Client: The target is an expressed protein from Pelagomonadales, possibly a single domain of it: MYHLDDDNRYIMVMGVGPEGSDGNYTSFAPFQIPIEYDYDVLDLKHIIQAQLGFDPDDINLRCAGDFRPDESKMGPIFGRWFKEGWHMQASVYPKGWKSALEKWREENSK

The starting nanobody, numbered sequentially along the chain, is: QVKLEESGGGLVQAGGSLRLSCAASGSTSIIKLMGWFRQAPGKEREFVADIYLKLGITYYADSVKGRFTIYRDNYKNTVYLQMNSLKPEDTAVYYCNAKRGKGSPEYWGQGTQVTVSS

Computed backbone of the complex, before any changes:
Amino acid sequence: MYHLDDDNRYIMVMGVGPEGSDGNYTSFAPFQIPIEYDYDVLDLKHIIQAQLGFDPDDINLRCAGDFRPDESKMGPIFGRWFKEGWHMQASVYPKGWKSALEKWREENSK
Amino acid sequence: QVKLEESGGGLVQAGGSLRLSCAASGSTSIIKLMGWFRQAPGKEREFVADIYLKLGITYYADSVKGRFTIYRDNYKNTVYLQMNSLKPEDTAVYYCNAKRGKGSPEYWGQGTQVTVSS
């Protein structure tokens, strides 16, 4: 016996988007999107574009601790967490985003 | 290689409708986005509509929203542009475009003329 409602899966999207016209990274409220086992990162980027207007070419996604290339699939990325329907998160980073450590290194480089 | 073949262009009176088709052949499994651009005489080529094939997510230029509809045929690598409420300003050569995503080569059709008379 198979229950379709038991197979619904969601991923929380959070983070910051690309620089706006004012030069600041774009803030957004976290939101969930429904996902399938064979969705890839590019699929998520296009769903994010439909919701928020961010160009897929202007963002990277971090999932399960790593930045993931466009062809990475939700199922393999999350493994058992996907299969069991546990909390899953995609963190949006603008391309060219720099951590505090990376910014410090650039200020102190020759 | 991906080859794109456009059809459906022609002459129509203002307020009329046309449907453009773009059939993709060759190595089509790599294509993620298909869509349409247009170029009027003396103007730069401009975006009209795109569809993200896997999920059917569509994108439109503001100038055509509500009048044009892009959609796909799931059993063929073909996309359509239904153009309703046509205006003389829509007169242009319409080009089919296909791409696999960021940084990949784009593929272009030869173009099909759409002429809207007043």

Consultant: All structures and binding changes here are computed predictions, not observations.

Client: Does the K32P/I57F mutant gain or lose affinity against the starting design, our reference?

Consultant: Neither, by prediction, so the reference stays. In CDR1, Pro32 rests against target Leu42 as lysine did. In CDR2, Phe57 keeps isoleucine's contacts with target His46 and Ile47 and also reaches Ala50. Binder Lys102 gains a backbone hydrogen bond with target Asp57, while binder Tyr59 loses its bond to the target's His46 backbone. These changes may cancel out.

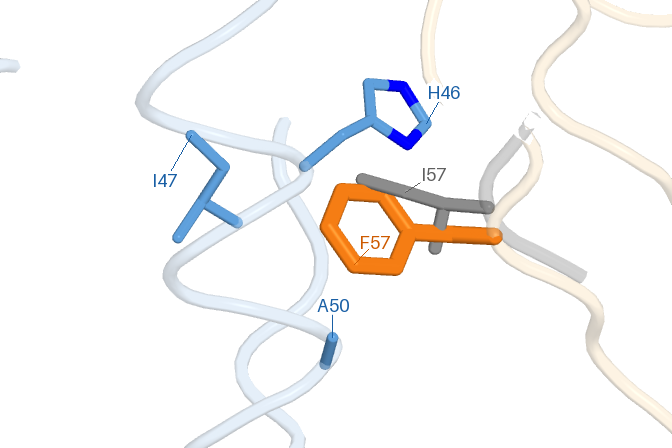
I57F beside target His46, Ile47 and Ala50, with the old side chain gray, the new one orange and target residues blue. Here and below, any dashes link polar atoms that lie close in one sampled model; the discussion ignores those that don't recur across predictions.

Client: Is the nanobody a worse binder after Y52N/R100Q?

Consultant: Yes, it is predicted to bind worse. Binder Tyr52 in CDR2 lies against target Leu42, Asp43 and His46 and hydrogen-bonds to Asp43, whereas Arg100 in CDR3 only grazes Leu42. The mutant has no reliable placement, so its contacts are unknown, but I suspect asparagine is too small to replace the ring.

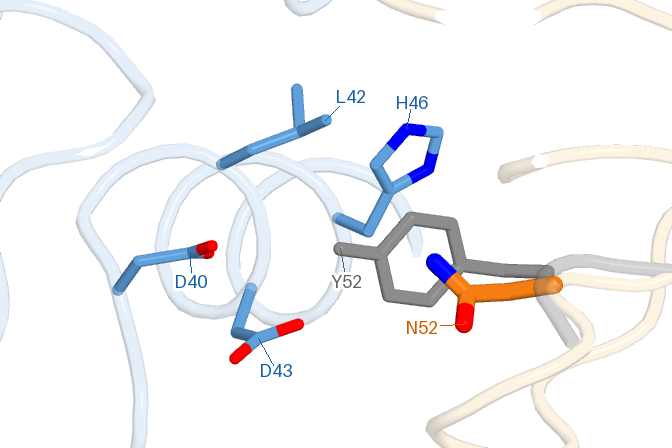
Y52N laid onto the reference pose, near target Leu42, Asp43 and His46.

Client: Will L33Q/Y52K/Y59P bind the target worse?

Consultant: Yes, far worse in the prediction, and its position is uncertain. Binder Leu33 in CDR1 and Tyr52 both lean on target His46, and Tyr59 in CDR2 hydrogen-bonds to target His46 and Gln49. Altering so much around one histidine may be the trouble, and proline could also distort the binder's backbone.

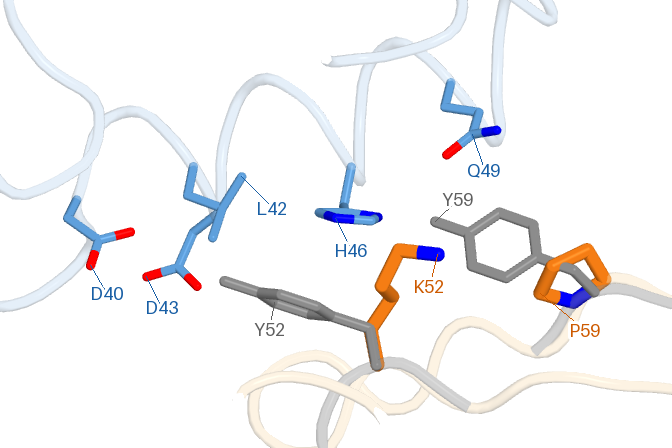
Y52K and Y59P overlaid on the reference pose, with target Asp43, His46 and Gln49.

Client: Does L33F/R100M/K102Y improve or worsen binding?

Consultant: It worsens predicted binding greatly, leaving no dependable pose. Phenylalanine adds bulk where binder Leu33 meets target His46. In CDR3, Lys102 touches target Asp57 but also sits near the like charge of target Lys95. Removing that repulsion does not rescue this mutant, perhaps because losing Arg100 and Lys102 means less attraction to an acidic surface.

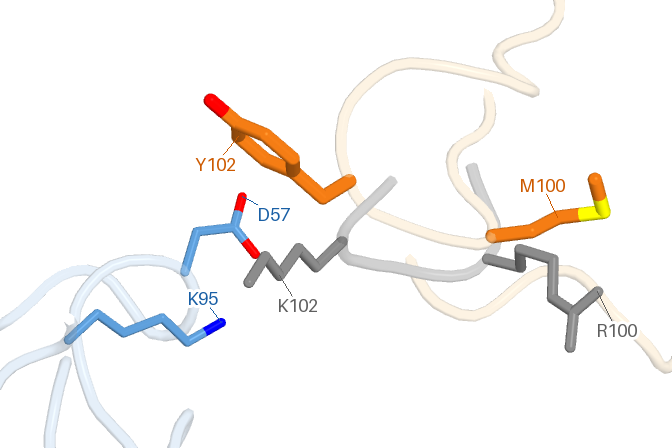
K102Y and R100M on the reference pose, with target Asp57 and Lys95.

Client: What is your verdict on L33R/Y52D?

Consultant: Strongly unfavourable; computed binding drops sharply. Binder Leu33's nonpolar contact with target His46 is traded for a long charged chain, and an acid replaces binder Tyr52 beside target Asp43. Repulsion between those aspartates is plausible, though the pose is too uncertain to show it.

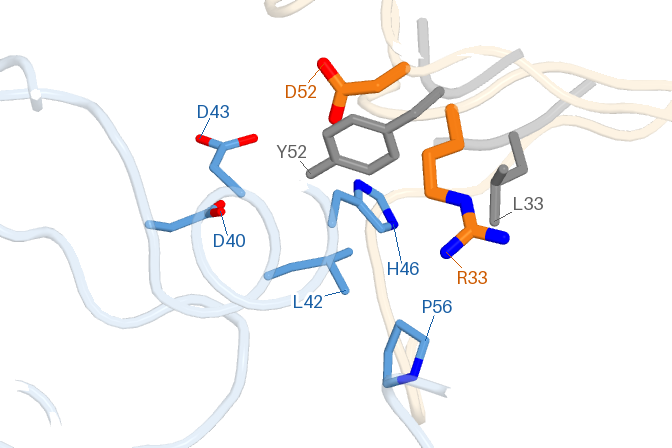
Y52D and L33R with target Leu42, Asp43 and His46.

Client: Does K32Y/K54T/L55F gain or lose affinity?

Consultant: It is predicted to lose a great deal, and finds no convincing fit. Binder Lys54 in CDR2 forms a salt bridge with target Asp43 and a hydrogen bond to the Asp38 backbone; threonine is short and uncharged. Neighbouring Leu55 nestles against target Tyr39, Asp43 and Ile47, where a ring may fit poorly. Binder position 32, beside target Leu42, loses its charge too.

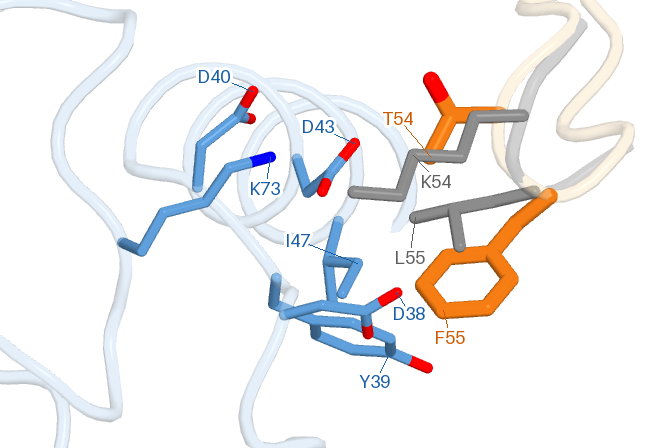
L55F and K54T superimposed on the reference pose, near target Asp38, Tyr39, Asp43 and Ile47.

Client: Is binding worse after K32L/K54H/K102H?

Consultant: Yes, the modelled binding is much worse, with no trustworthy pose. Leucine might suit target Leu42, but the binder gives up lysines there, at the salt bridge to target Asp43, and beside target Asp57. Histidine is mostly neutral, so I infer that too much positive charge is lost.

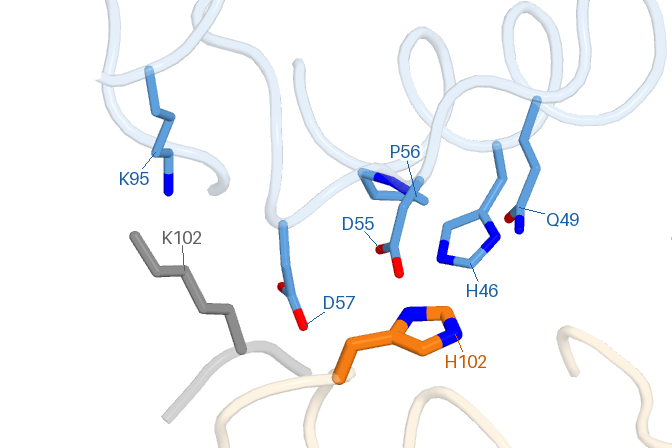
K102H on the reference pose, near target Asp55, Asp57 and Lys95.

Client: Is Y52K/I57M/R100L going to bind worse?

Consultant: Yes, it is expected to, and its placement is unresolved. Methionine keeps binder position 57 hydrophobic beside target His46 and Ile47, and binder Arg100 has little contact to lose. That casts suspicion on Lys52, which could pair with target Asp43 but lacks tyrosine's flat packing face.

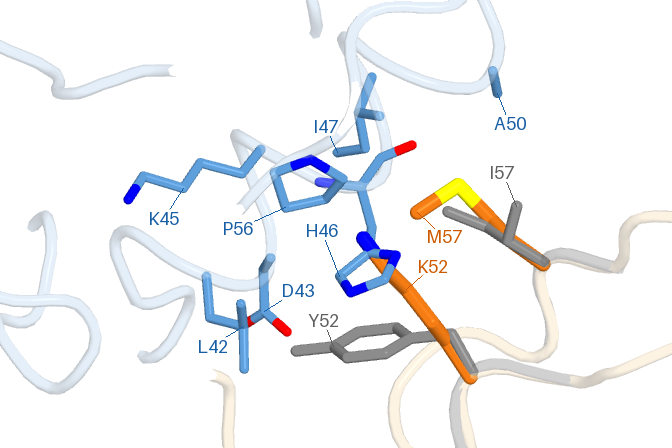
Y52K and I57M laid onto the reference pose, with target Asp43, His46 and Ile47.

Client: Does Y52W/K54I/L55I help or hurt binding?

Consultant: It hurts predicted binding, and no clear pose emerges. Tryptophan keeps a ring at binder position 52 but lacks tyrosine's hydroxyl, and Ile54 cannot make a salt bridge with target Asp43. Ile55 branches closer to the backbone than leucine, which may alter its fit against target Tyr39. Any of these could contribute.

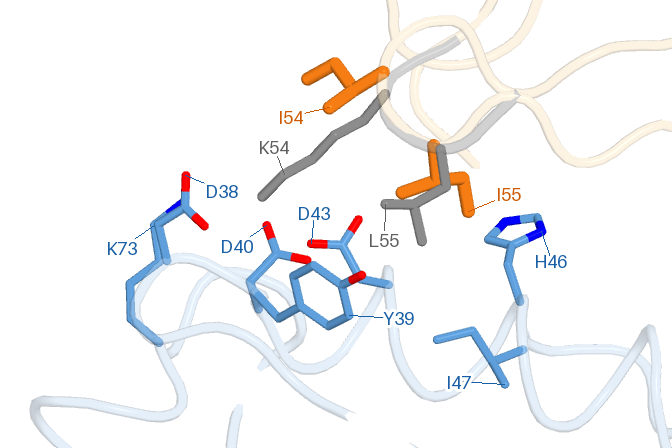
K54I and L55I overlaid on the reference pose, near target Tyr39, Asp43 and Ile47.

Client: How would you judge Y52W/K54W/Y59Q?

Consultant: Very unfavourable; predicted binding falls steeply, without a settled pose. Bulky tryptophans replace binder Tyr52 and Lys54, both of which bond to target Asp43, while glutamine replaces the ring against target His46 and Gln49. Crowding and the lost salt bridge are reasonable guesses.

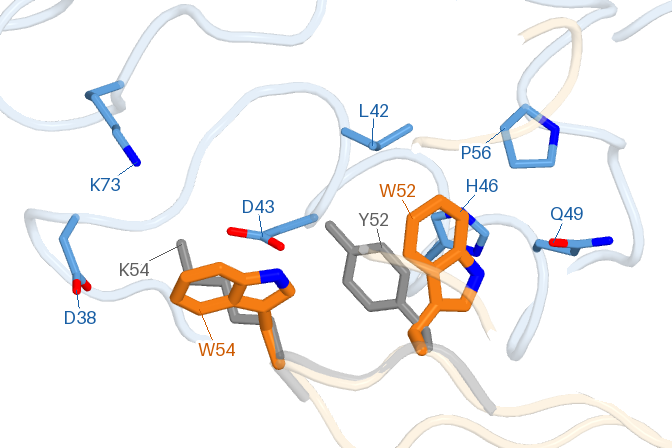
K54W and Y52W on the reference pose, with target Asp38, Asp43 and His46.

Client: Does L55V/K102R gain or lose affinity?

Consultant: It loses predicted affinity, although both mutations are conservative. Valine may fall short of target Tyr39 and Ile47, which binder Leu55 reaches, and arginine keeps the positive charge near both target Asp57 and Lys95. Lacking a credible pose, the contacts cannot settle the cause.

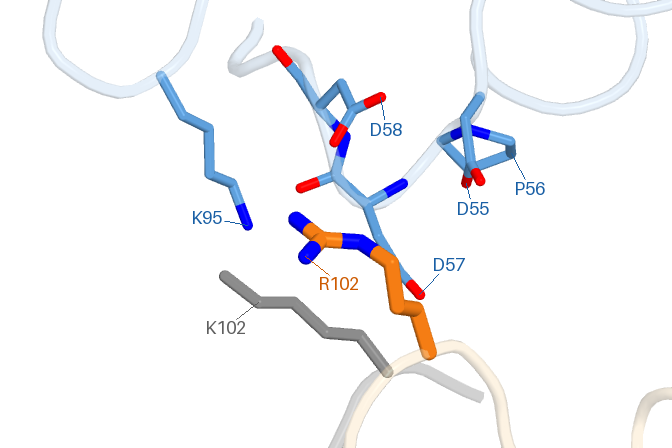
K102R superimposed on the reference pose, near target Asp57 and Lys95.

Client: Is the nanobody a poorer binder with L33M/Y52M?

Consultant: Yes, far poorer as modelled, and it cannot be placed reliably. Both original side chains touch target His46. Methionine is hydrophobic, but offers neither the ring of binder Tyr52 nor its hydroxyl for target Asp43, suggesting that hydrophobicity alone is insufficient there.

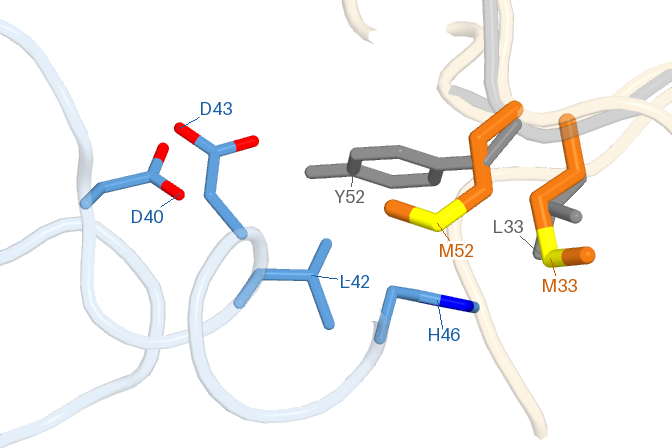
Y52M and L33M laid onto the reference pose, with target Leu42, Asp43 and His46.

Client: Will Y52E/L55F/K102E bind worse?

Consultant: Yes, much worse by prediction, with the pose in doubt. The binder's new glutamates would sit near target Asp43 and Asp57, where repulsion is likely. Phenylalanine also changes the shape that binder position 55 presents to target Tyr39 and Ile47.

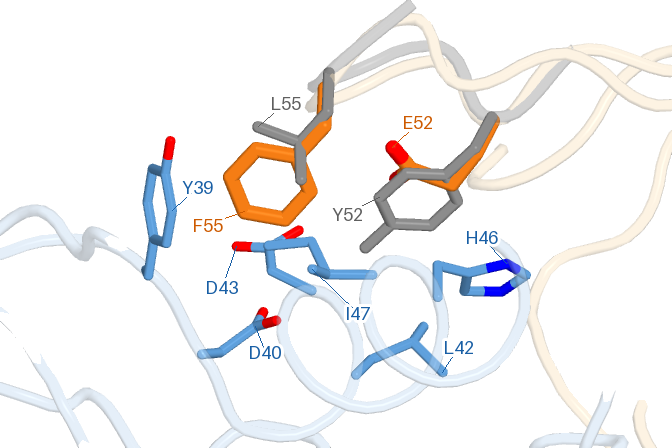
L55F and Y52E on the reference pose, near target Tyr39, Asp43 and Ile47.

Client: Does Y52K/I57F/Y59N improve or worsen binding?

Consultant: It worsens computed binding and gives no firm pose. Phe57 appeared in the neutral mutant earlier, so I lean toward the loss of the binder's tyrosines, which cover the target helix from Leu42 to Gln49. Every mutant replacing Tyr52 so far fares worse, though none changes it alone.

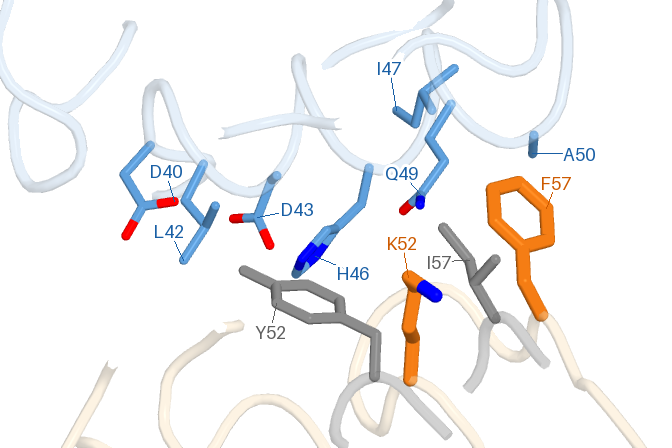
Y52K and I57F with target Asp43, His46, Ile47 and Ala50.

Client: What verdict would you give K32R/P105E?

Consultant: Favourable; predicted binding rises, and this becomes the reference. Binder Arg32 keeps lysine's contact with target Leu42 and adds salt bridges to target Asp40 and Asp43. Arginine's broad guanidinium group is well suited to clustered carboxylates. Position 105 in CDR3 has no lasting target contact before or after, so Arg32 is the likelier contributor.

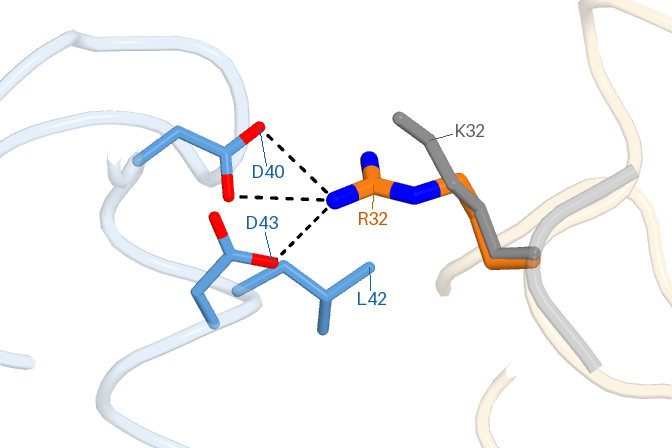
K32R beside target Asp40, Leu42 and Asp43.

Client: Does L33S/Y59S/G101R gain or lose affinity against that reference?

Consultant: It gains predicted affinity, and these mutations are carried forward too. In CDR3, Arg101 forms a salt bridge with target Asp40 and lies against Leu42, where glycine made no stable contact. Ser33 only brushes target His46, which leucine packed against. Ser59 gives up tyrosine's hydrogen bonds to target His46 and Gln49, but still touches Gln49 and bonds to the Ala50 backbone.

The binder also shifts. Its Arg32 leaves target Asp40 and Asp43 for a salt bridge with Asp57 and contact with His46. Its Lys54 gains a bridge to target Asp40, and its Tyr52 loses the bond to the Asp43 backbone. The small serines may permit this rearrangement, but no mutation can be credited alone.

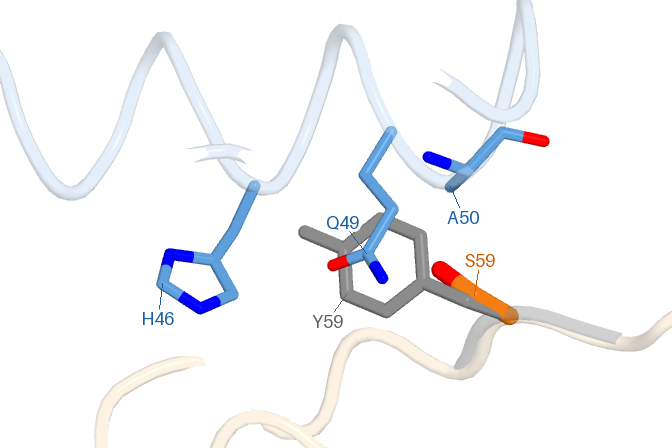
Y59S near target His46, Gln49 and Ala50, with the old binder laid onto the new pose.

Client: Is binding worse after L55H/K99G?

Consultant: Yes, it is predicted to be far worse, with no secure placement. Binder Lys99 in CDR3 has a salt bridge to target Asp55 that glycine cannot make. Histidine also puts a polar ring where binder Leu55 fits against target Tyr39 and Asp43. Either change could be costly.

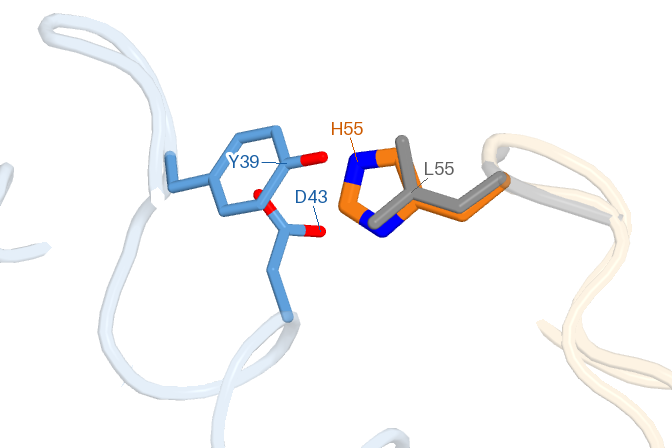
L55H overlaid on the reference pose, beside target Tyr39 and Asp43.

Client: Is R32L/D50L/I57T going to bind worse?

Consultant: Yes, far worse in the model, and the pose is unreliable. Leu32 might still touch target Leu42 and His46, but cannot keep arginine's salt bridge to target Asp57. Threonine makes the binder's contact with target Ile47 more polar. Binder Asp50 in CDR2 scarcely reaches target Gln49, so its contacts explain little.

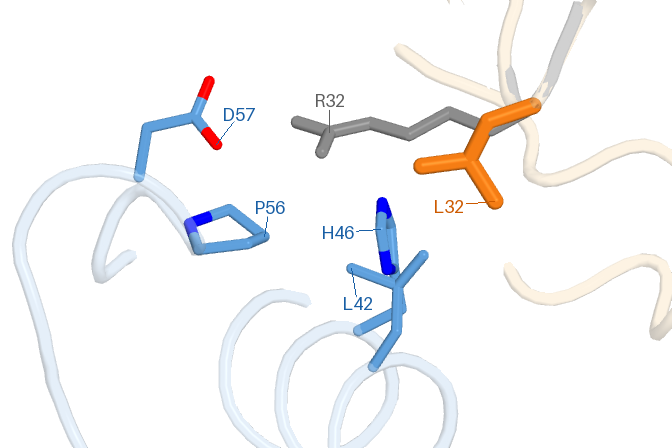
R32L on the reference pose, with target Leu42, His46 and Asp57.

Client: Does T28I/I57V/R100D improve or worsen binding?

Consultant: It improves predicted binding and becomes the reference. Binder Val57 rests on target Ile47 just as isoleucine did. Positions 28 in CDR1 and 100 in CDR3 make no persistent target contact before or after, so the contacts do not explain the gain.

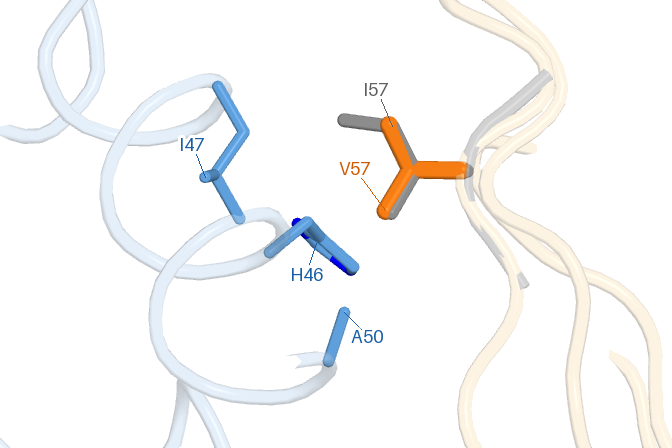
I57V near target His46, Ile47 and Ala50.

Client: Which design is best overall?

Consultant: That last one, combining T28I/K32R/L33S/I57V/Y59S/R100D/G101R/P105E. It is predicted to bind far better than the start, with moderate confidence in its interface: QVKLEESGGGLVQAGGSLRLSCAASGSISIIRSMGWFRQAPGKEREFVADIYLKLGVTSYADSVKGRFTIYRDNYKNTVYLQMNSLKPEDTAVYYCNAKDRKGSEEYWGQGTQVTVSS

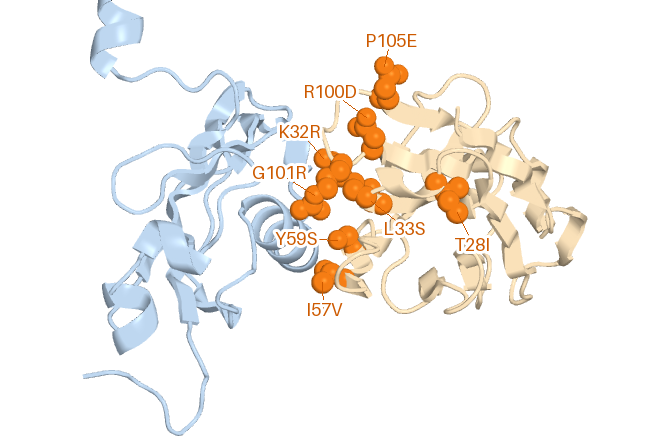
The final complex, with the target pale blue, the binder pale orange and side chains differing from the start as orange spheres.

Client: What does this target want from a binder?

Consultant: The predictions favor positive side chains that reach its aspartates. Binder Lys54 pairs with target Asp40 and Asp43, Arg101 with Asp40, Arg32 with Asp57, and Lys99 with Asp55 and Asp57. Placement seems to matter more than net charge, since acids are accommodated at binder positions 100 and 105, which lack steady contact.

They also favor close packing around the target's helix. That means binder Tyr52 against target Leu42, Asp43 and His46, with its hydrogen bond to Asp43; binder Leu55 against target Tyr39; and a hydrophobic residue such as valine at binder position 57 against target Ile47. Small serines work at binder positions 33 and 59 alongside Arg101.

They argue against replacing binder Tyr52, Lys54 or Leu55, removing the salt-bridging charges, or facing the target's aspartates with acids. Since every mutant changes several residues, these preferences remain inferences.